# Mutating an antibody Fv against an MmcQ/YjbR family protein

The target was an MmcQ/YjbR family DNA-binding protein from Bacillota, or possibly one domain of it. Its site combined hydrophobic strand residues with loops bearing aromatic and polar side chains.

Target sequence: MNKKELAAHCLTQTGAREDYPFGPDPLVMKVASKMFALISDEGGFDNIALKCEPETAYLLRQQYAAVKPGYHLNKQHWNTVVMDGTVPDEEIRAMIDHSYALVARKLTRAEKQSLGL

Starting Fv: VH: EVQLVQSGAEVKKPGSSVKVSCKASGGDLSGYIVSWVRQAPGQGLEWMGGILAIFNNINYAQKFQGRVTITADESTSTAYMELSSLRSEDTAVYYCAREDFKDGQYDSWGQGTLVTVSS VL: NFMLTQPHSVSESPGKTVTISCTRSSGSIDEGYLYWYQQRPGSAPTTVIYRYDKRPSGVPDRFSGSIDSSSNSASLTISGLKTEDEADYYCQSEAEYTNDEVFGGGTKLTVL

Numbering runs sequentially along each chain and follows no antibody scheme. All structures and binding outcomes here came from prediction, not measurement.

In the starting model, heavy-chain CDR-H2 lay against target Pro21, Phe22, Val28 and Met35, while CDR-H3 reached target Phe22, Leu38, His72 and Leu73. The light chain added hydrogen bonds along the target loop from Tyr71 to Gln76.

## Light-chain p.Glu94Asp

The mutant with light-chain p.Glu94Asp, in CDR-L3, was predicted to bind far less avidly than the starting design. The glutamate had hydrogen-bonded to target His72, and with aspartate the complex could not be modelled reliably. Aspartate keeps the charge but is one methylene shorter, so reach probably mattered.

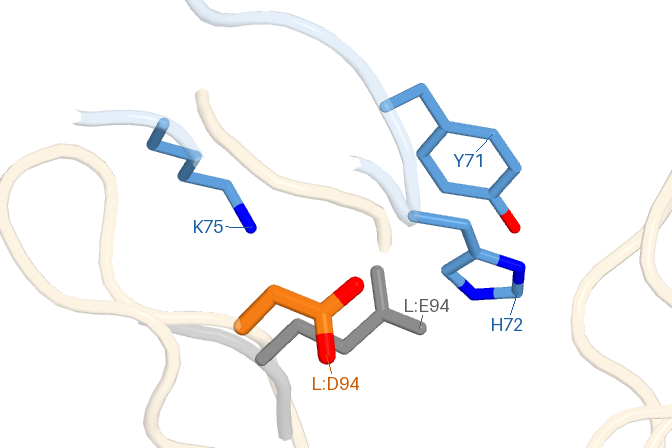
Light-chain p.Glu94Asp beside target Tyr71, His72 and Lys75, with the old side chain gray, the new one orange and target residues blue. In every panel, a dashed line is a polar contact in that particular model; the text follows the consensus of the predictions, so the two can differ.

## Heavy-chain p.Lys102Ile and p.Asp103Val, light-chain p.Asn99Thr

For predicted binding, combining heavy-chain p.Lys102Ile and p.Asp103Val with light-chain p.Asn99Thr was severely detrimental. In CDR-H3, the lysine had hydrogen-bonded to the target Asp25 backbone, rested on Pro26 and bonded to Tyr71 through its own backbone, while the aspartate only grazed Tyr71. The CDR-L3 asparagine had bonded to target Gln76 and the Lys75 backbone. No convincing complex emerged, perhaps because polar links were removed, but the blame could not be divided.

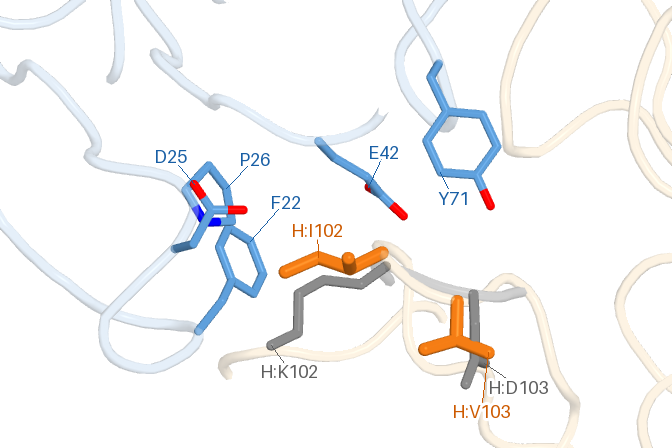
Heavy-chain p.Lys102Ile and p.Asp103Val laid onto the earlier pose, near target Asp25, Pro26 and Tyr71.

## Heavy-chain p.Gly104Tyr

Introducing heavy-chain p.Gly104Tyr sharply decreased computed affinity. This CDR-H3 glycine had just brushed target Tyr71 and His72, and the mutant's placement was uncertain. A large ring may have crowded that spot, or the loop may have needed glycine's backbone freedom.

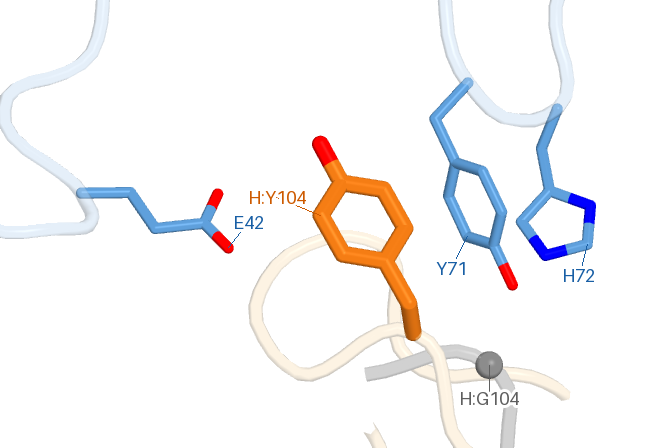
Heavy-chain p.Gly104Tyr with target Glu42, Tyr71 and His72.

## Heavy-chain p.Gly31Ser and p.Gly104Ser, light-chain p.Arg51Glu

What heavy-chain p.Gly31Ser and p.Gly104Ser with light-chain p.Arg51Glu did to modelled binding was weaken it. Both serines made more contact than the glycines, Ser31 in CDR-H1 leaning on target Phe22 and Ser104 hydrogen-bonding to target His72. However, the CDR-L2 arginine had made a salt bridge to target Glu42 and a hydrogen bond to Tyr71, and glutamate found no lasting partner. Heavy-chain Leu52 also left target Phe22, and heavy-chain Glu99 and Phe101 lost their hydrogen bonds to His72. Repulsion from target Glu42 was a plausible cause, though never isolated.

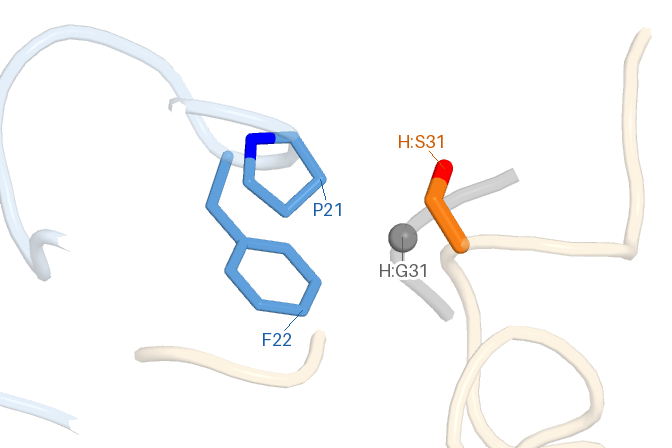
Heavy-chain p.Gly31Ser next to target Pro21 and Phe22.

## Light-chain p.Thr98Leu

For the light-chain p.Thr98Leu mutant, predicted affinity fell steeply. The CDR-L3 threonine had made only glancing contact with target Lys75, yet leucine left the Fv without a dependable pose. The contacts did not explain this, although a longer side chain might have disturbed the loop.

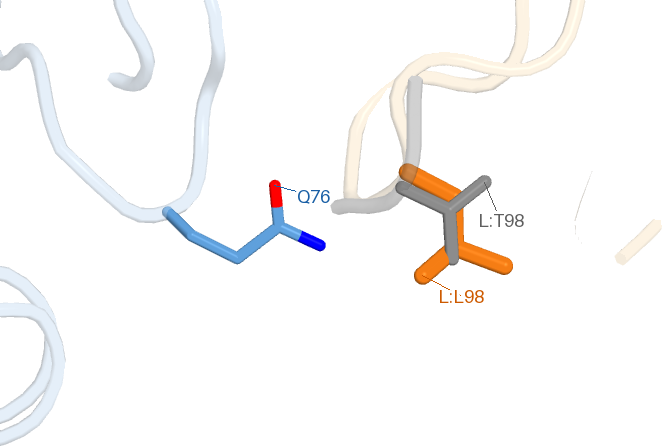
Light-chain p.Thr98Leu near target Gln76.

## Heavy-chain p.Asn57Thr

The Fv with heavy-chain p.Asn57Thr was expected to bind much less avidly than the starting design, still the best design so far. The CDR-H2 asparagine had rested against target Leu73, and the mutant gave no trustworthy interface. Threonine branches at its beta carbon, and bulk so near the backbone may have fitted poorly.

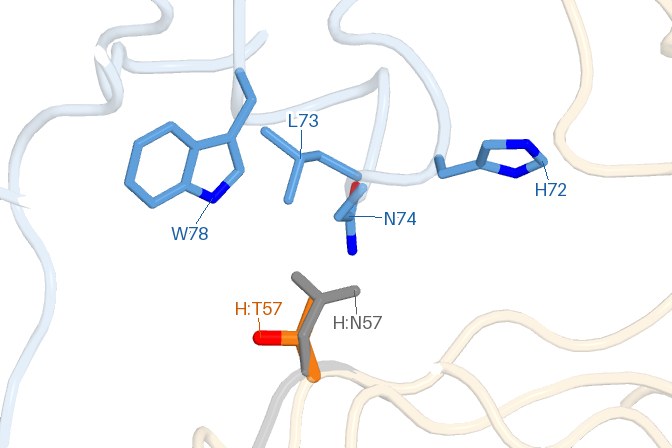
Heavy-chain p.Asn57Thr with target His72, Leu73, Asn74 and Trp78.

## Heavy-chain p.Gly31Phe and p.Gly104Ser, light-chain p.Asn99Ser

As far as computed binding went, heavy-chain p.Gly31Phe and p.Gly104Ser with light-chain p.Asn99Ser were highly detrimental. Both glycines had only skimmed the target, whereas the asparagine had hydrogen-bonded to target Lys75 and Gln76. Serine may have been too short to replace it, but without a reliable model, crowding at either glycine position remained just as possible.

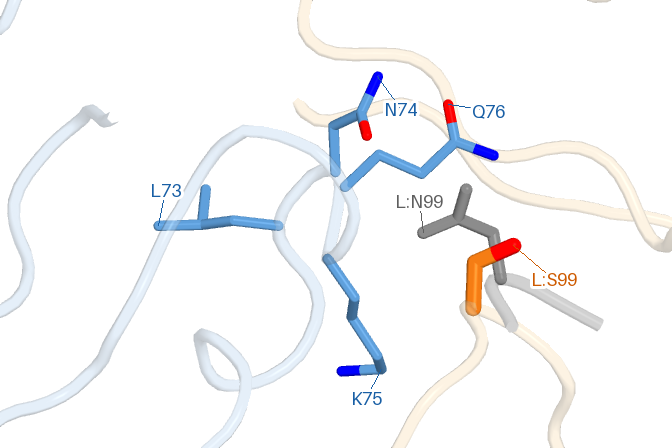
Light-chain p.Asn99Ser alongside target Leu73, Asn74, Lys75 and Gln76.

## Heavy-chain p.Phe101Leu

Introducing heavy-chain p.Phe101Leu greatly decreased predicted affinity. This CDR-H3 ring had nestled among target Phe22, Leu38, His72 and Leu73, with its backbone hydrogen-bonded to His72. The leucine mutant could not be placed with confidence, suggesting that hydrophobicity alone did not replace a broad, flat ring.

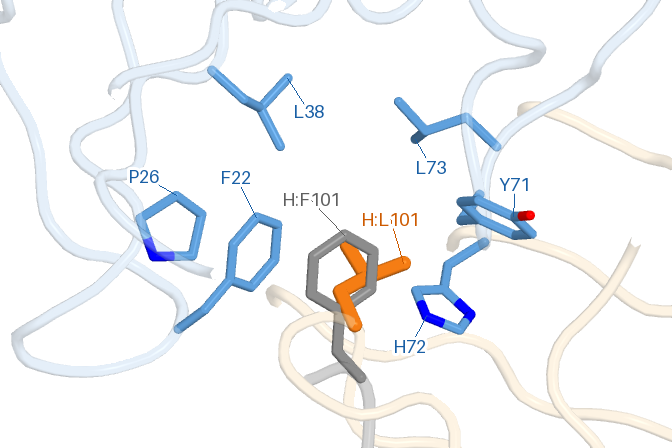
Heavy-chain p.Phe101Leu among target Phe22, Leu38, His72 and Leu73.

## Light-chain p.Asn99Tyr

The effect of light-chain p.Asn99Tyr on modelled binding was to weaken it drastically. The amide that had bonded to target Gln76 and the Lys75 backbone was gone, and no well-defined complex resulted. Together with the threonine and serine mutants, which carried other changes, this hinted that the position needed asparagine's particular size and hydrogen-bonding geometry.

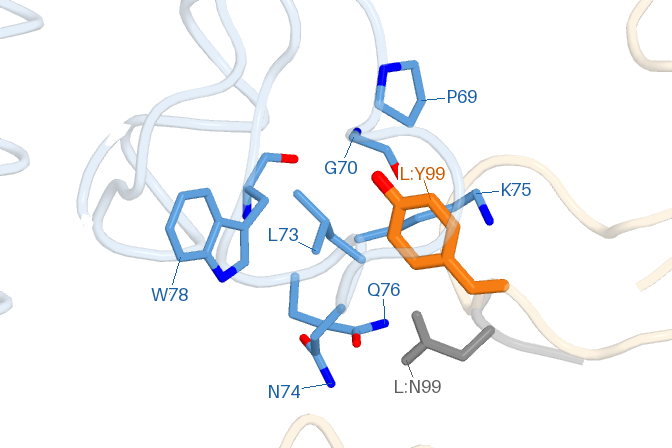
Light-chain p.Asn99Tyr laid onto the earlier pose, by target Asn74, Lys75 and Gln76.

## Heavy-chain p.Asp103Met

With heavy-chain p.Asp103Met, computed affinity dropped far below that of the best design so far. The aspartate had scarcely met target Tyr71, so direct contacts could not account for the mutant's uncertain pose. Its charge may have helped to shape CDR-H3, a role that neither methionine nor the earlier valine could fill.

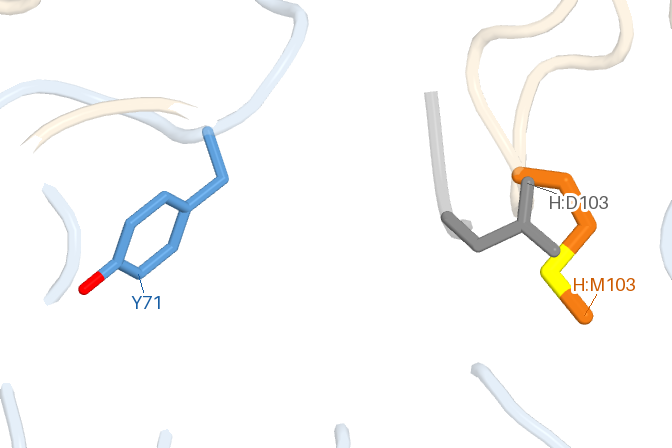
Heavy-chain p.Asp103Met beside target Tyr71.

## Light-chain p.Thr98Val

The mutant with light-chain p.Thr98Val was predicted to bind about as avidly as the best design so far, and was not kept. Valine grazed target Lys75 just as threonine had. It shares threonine's compact, beta-branched shape, which leucine lacks, so shape seemed to matter more here than the hydroxyl.

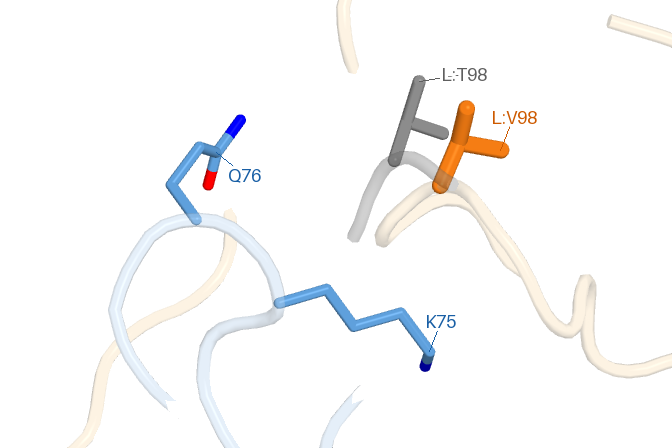
Light-chain p.Thr98Val near target Lys75 and Gln76.

## Heavy-chain p.Phe101Asn

In terms of predicted binding, heavy-chain p.Phe101Asn was strongly detrimental. A small polar amide replaced the ring between target Phe22, Leu38, His72 and Leu73, and no credible pose was found. As with leucine, the likely problem was the loss of aromatic surface against a largely hydrophobic patch.

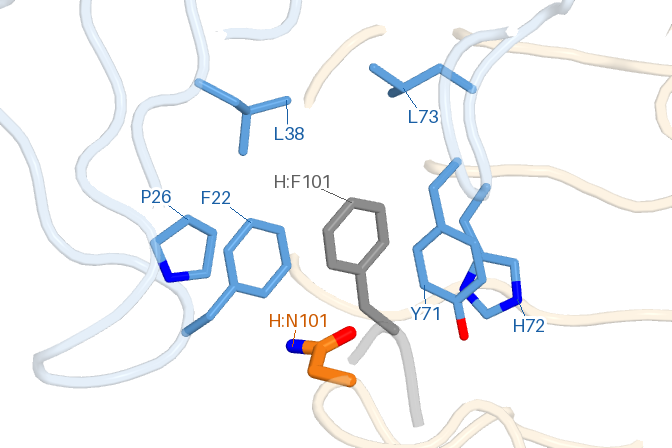
Heavy-chain p.Phe101Asn laid onto the earlier pose, among target Phe22, Leu38, His72 and Leu73.

## Light-chain p.Glu96Tyr

Introducing light-chain p.Glu96Tyr increased predicted affinity, and this mutant became the best design so far. The CDR-L3 glutamate had hardly reached target Pro69 and Lys75. Tyrosine settled against Pro69, and both its backbone and that of light-chain Ala95 hydrogen-bonded to target Lys75. In exchange, light-chain Tyr97 left Pro69 and heavy-chain Glu99 lost its bond to target His72. Aromatic rings sit well on proline, and that pairing, with the new backbone bonds, probably outweighed the losses.

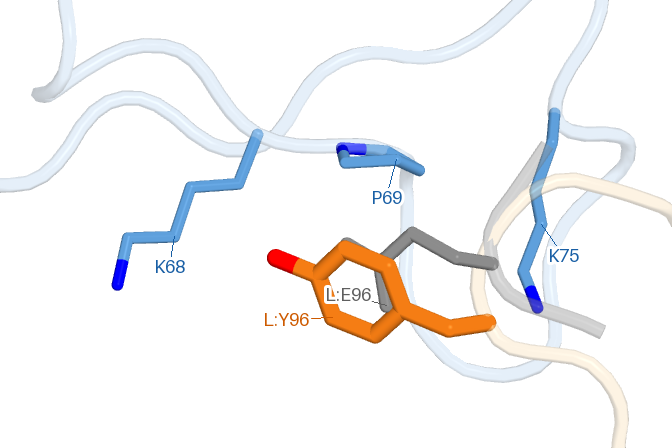
Light-chain p.Glu96Tyr with target Lys68, Pro69 and Lys75.

## Heavy-chain p.Asn57Glu and p.Gly104Tyr, light-chain p.Glu94Asp

Added to that design, heavy-chain p.Asn57Glu and p.Gly104Tyr with light-chain p.Glu94Asp weakened modelled binding severely. The asparagine had touched target Leu73 and bonded to the Asn74 backbone, the glycine had brushed target His72, and the light-chain glutamate had hydrogen-bonded to that histidine. The new interface was too uncertain to read. The latter two mutations had each been damaging alone, so the result said little about heavy-chain Glu57.

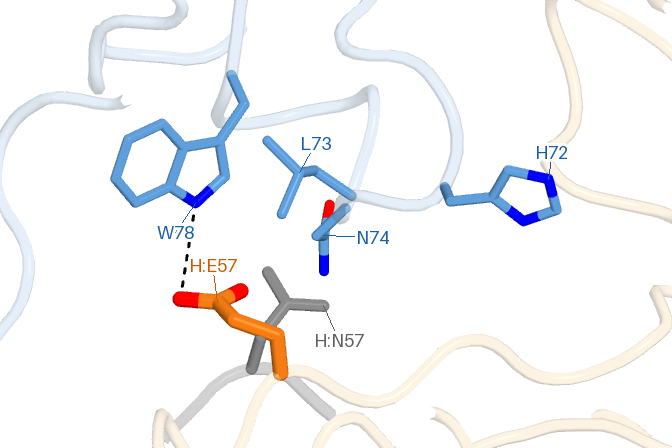
Heavy-chain p.Asn57Glu near target His72, Leu73, Asn74 and Trp78.

## Heavy-chain p.Asn57Glu, p.Ile58Thr and p.Asp100Glu

For the mutant with heavy-chain p.Asn57Glu, p.Ile58Thr and p.Asp100Glu, predicted affinity rose, and all three were carried forward alongside light-chain Tyr96. In CDR-H2, Glu57 lay against target Met35, giving up asparagine's contacts with Leu73 and Asn74. Heavy-chain Thr58 only grazed target Asn74, where isoleucine had made a backbone hydrogen bond. In CDR-H3, Glu100 stayed at the fringe of target His72.

Meanwhile, heavy-chain Phe55 spread onto target Pro21, Lys30 and Lys34. Heavy-chain Ile33 and Ile54 parted from target His72 and Pro21, respectively, and light-chain Tyr96 lost its backbone bond to Lys75. Broader CDR-H2 packing on the target's strands may have driven the gain, but no single mutation could be credited.

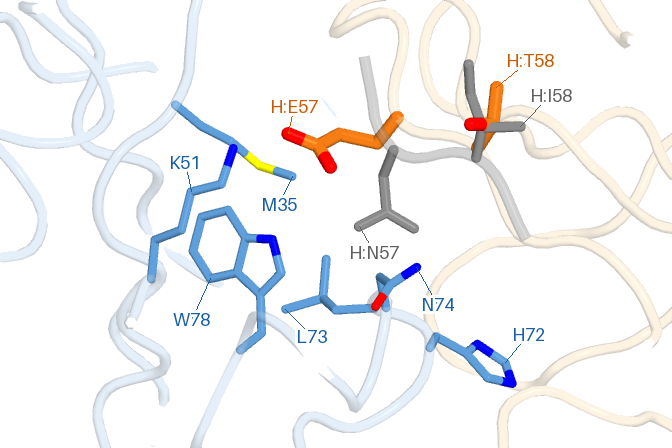
Heavy-chain p.Asn57Glu and p.Ile58Thr with target Met35, Lys51, Leu73 and Asn74.

## Heavy-chain p.Glu57Ile

The Fv with heavy-chain p.Glu57Ile was expected to bind far less avidly than the best design so far. Isoleucine lay against target Leu73 and Asn74 instead of Met35. Heavy-chain Asn59 lost its hydrogen bonds to target Asn74, and heavy-chain Phe55 left target Lys34. Heavy-chain Ile33 regained target His72 and light-chain Glu94 formed a salt bridge with target Lys75, evidently without compensating. As with threonine, beta-branching may have been the trouble, here unsettling the neighbouring hydrogen bonds.

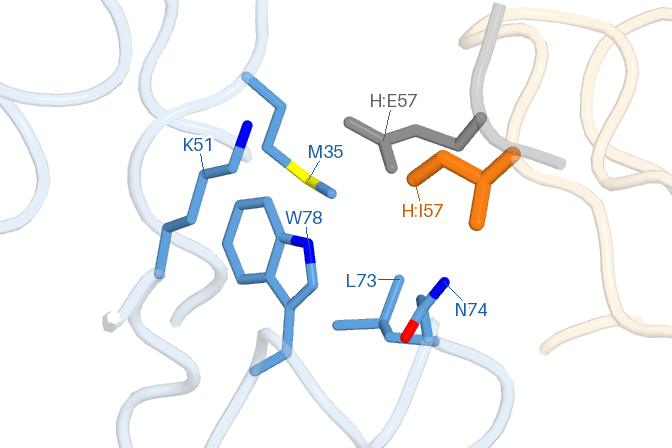
Heavy-chain p.Glu57Ile beside target Met35, Leu73 and Asn74.

## The resulting design and the target's preferences

The best design overall carried light-chain p.Glu96Tyr with heavy-chain p.Asn57Glu, p.Ile58Thr and p.Asp100Glu. It was predicted to bind far better than the start, through a confidently modelled interface.

Final Fv: VH: EVQLVQSGAEVKKPGSSVKVSCKASGGDLSGYIVSWVRQAPGQGLEWMGGILAIFNETNYAQKFQGRVTITADESTSTAYMELSSLRSEDTAVYYCAREEFKDGQYDSWGQGTLVTVSS VL: NFMLTQPHSVSESPGKTVTISCTRSSGSIDEGYLYWYQQRPGSAPTTVIYRYDKRPSGVPDRFSGSIDSSSNSASLTISGLKTEDEADYYCQSEAYYTNDEVFGGGTKLTVL

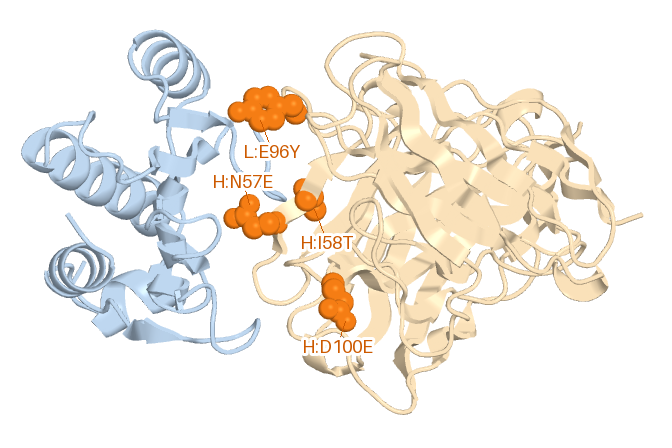
The whole final complex, with the target pale blue, the binder pale orange and side chains that differ from the start as orange spheres.

The predictions favored aromatic rings in three places: heavy-chain Phe101 among target Phe22, Leu38, His72 and Leu73; heavy-chain Phe55, never itself mutated, across the patch around target Val28 and Met35; and light-chain Tyr96 on target Pro69.

Along the target loop from Tyr71 to Gln76, they favored polar groups of suitable reach: light-chain Arg51 for Tyr71, light-chain Glu94 for His72, heavy-chain Asn59 for Asn74, and light-chain Asn99 for Lys75 and Gln76. Of these, only Glu94 and Asn99 were tested singly. They also favored keeping heavy-chain Lys102, Asp103 and Gly104, a small beta-branched residue at light-chain 98, and glutamate at heavy-chain 57, at least in company with Thr58 and Glu100.

The changes to avoid, by these predictions, were removing the ring at heavy-chain 101, beta-branching at heavy-chain 57, shortening light-chain Glu94 and, less certainly, reversing the charge at light-chain 51. Large or hydrophobic replacements at heavy-chain 103 and 104 were disfavored too, even though the original residues made little contact with the target.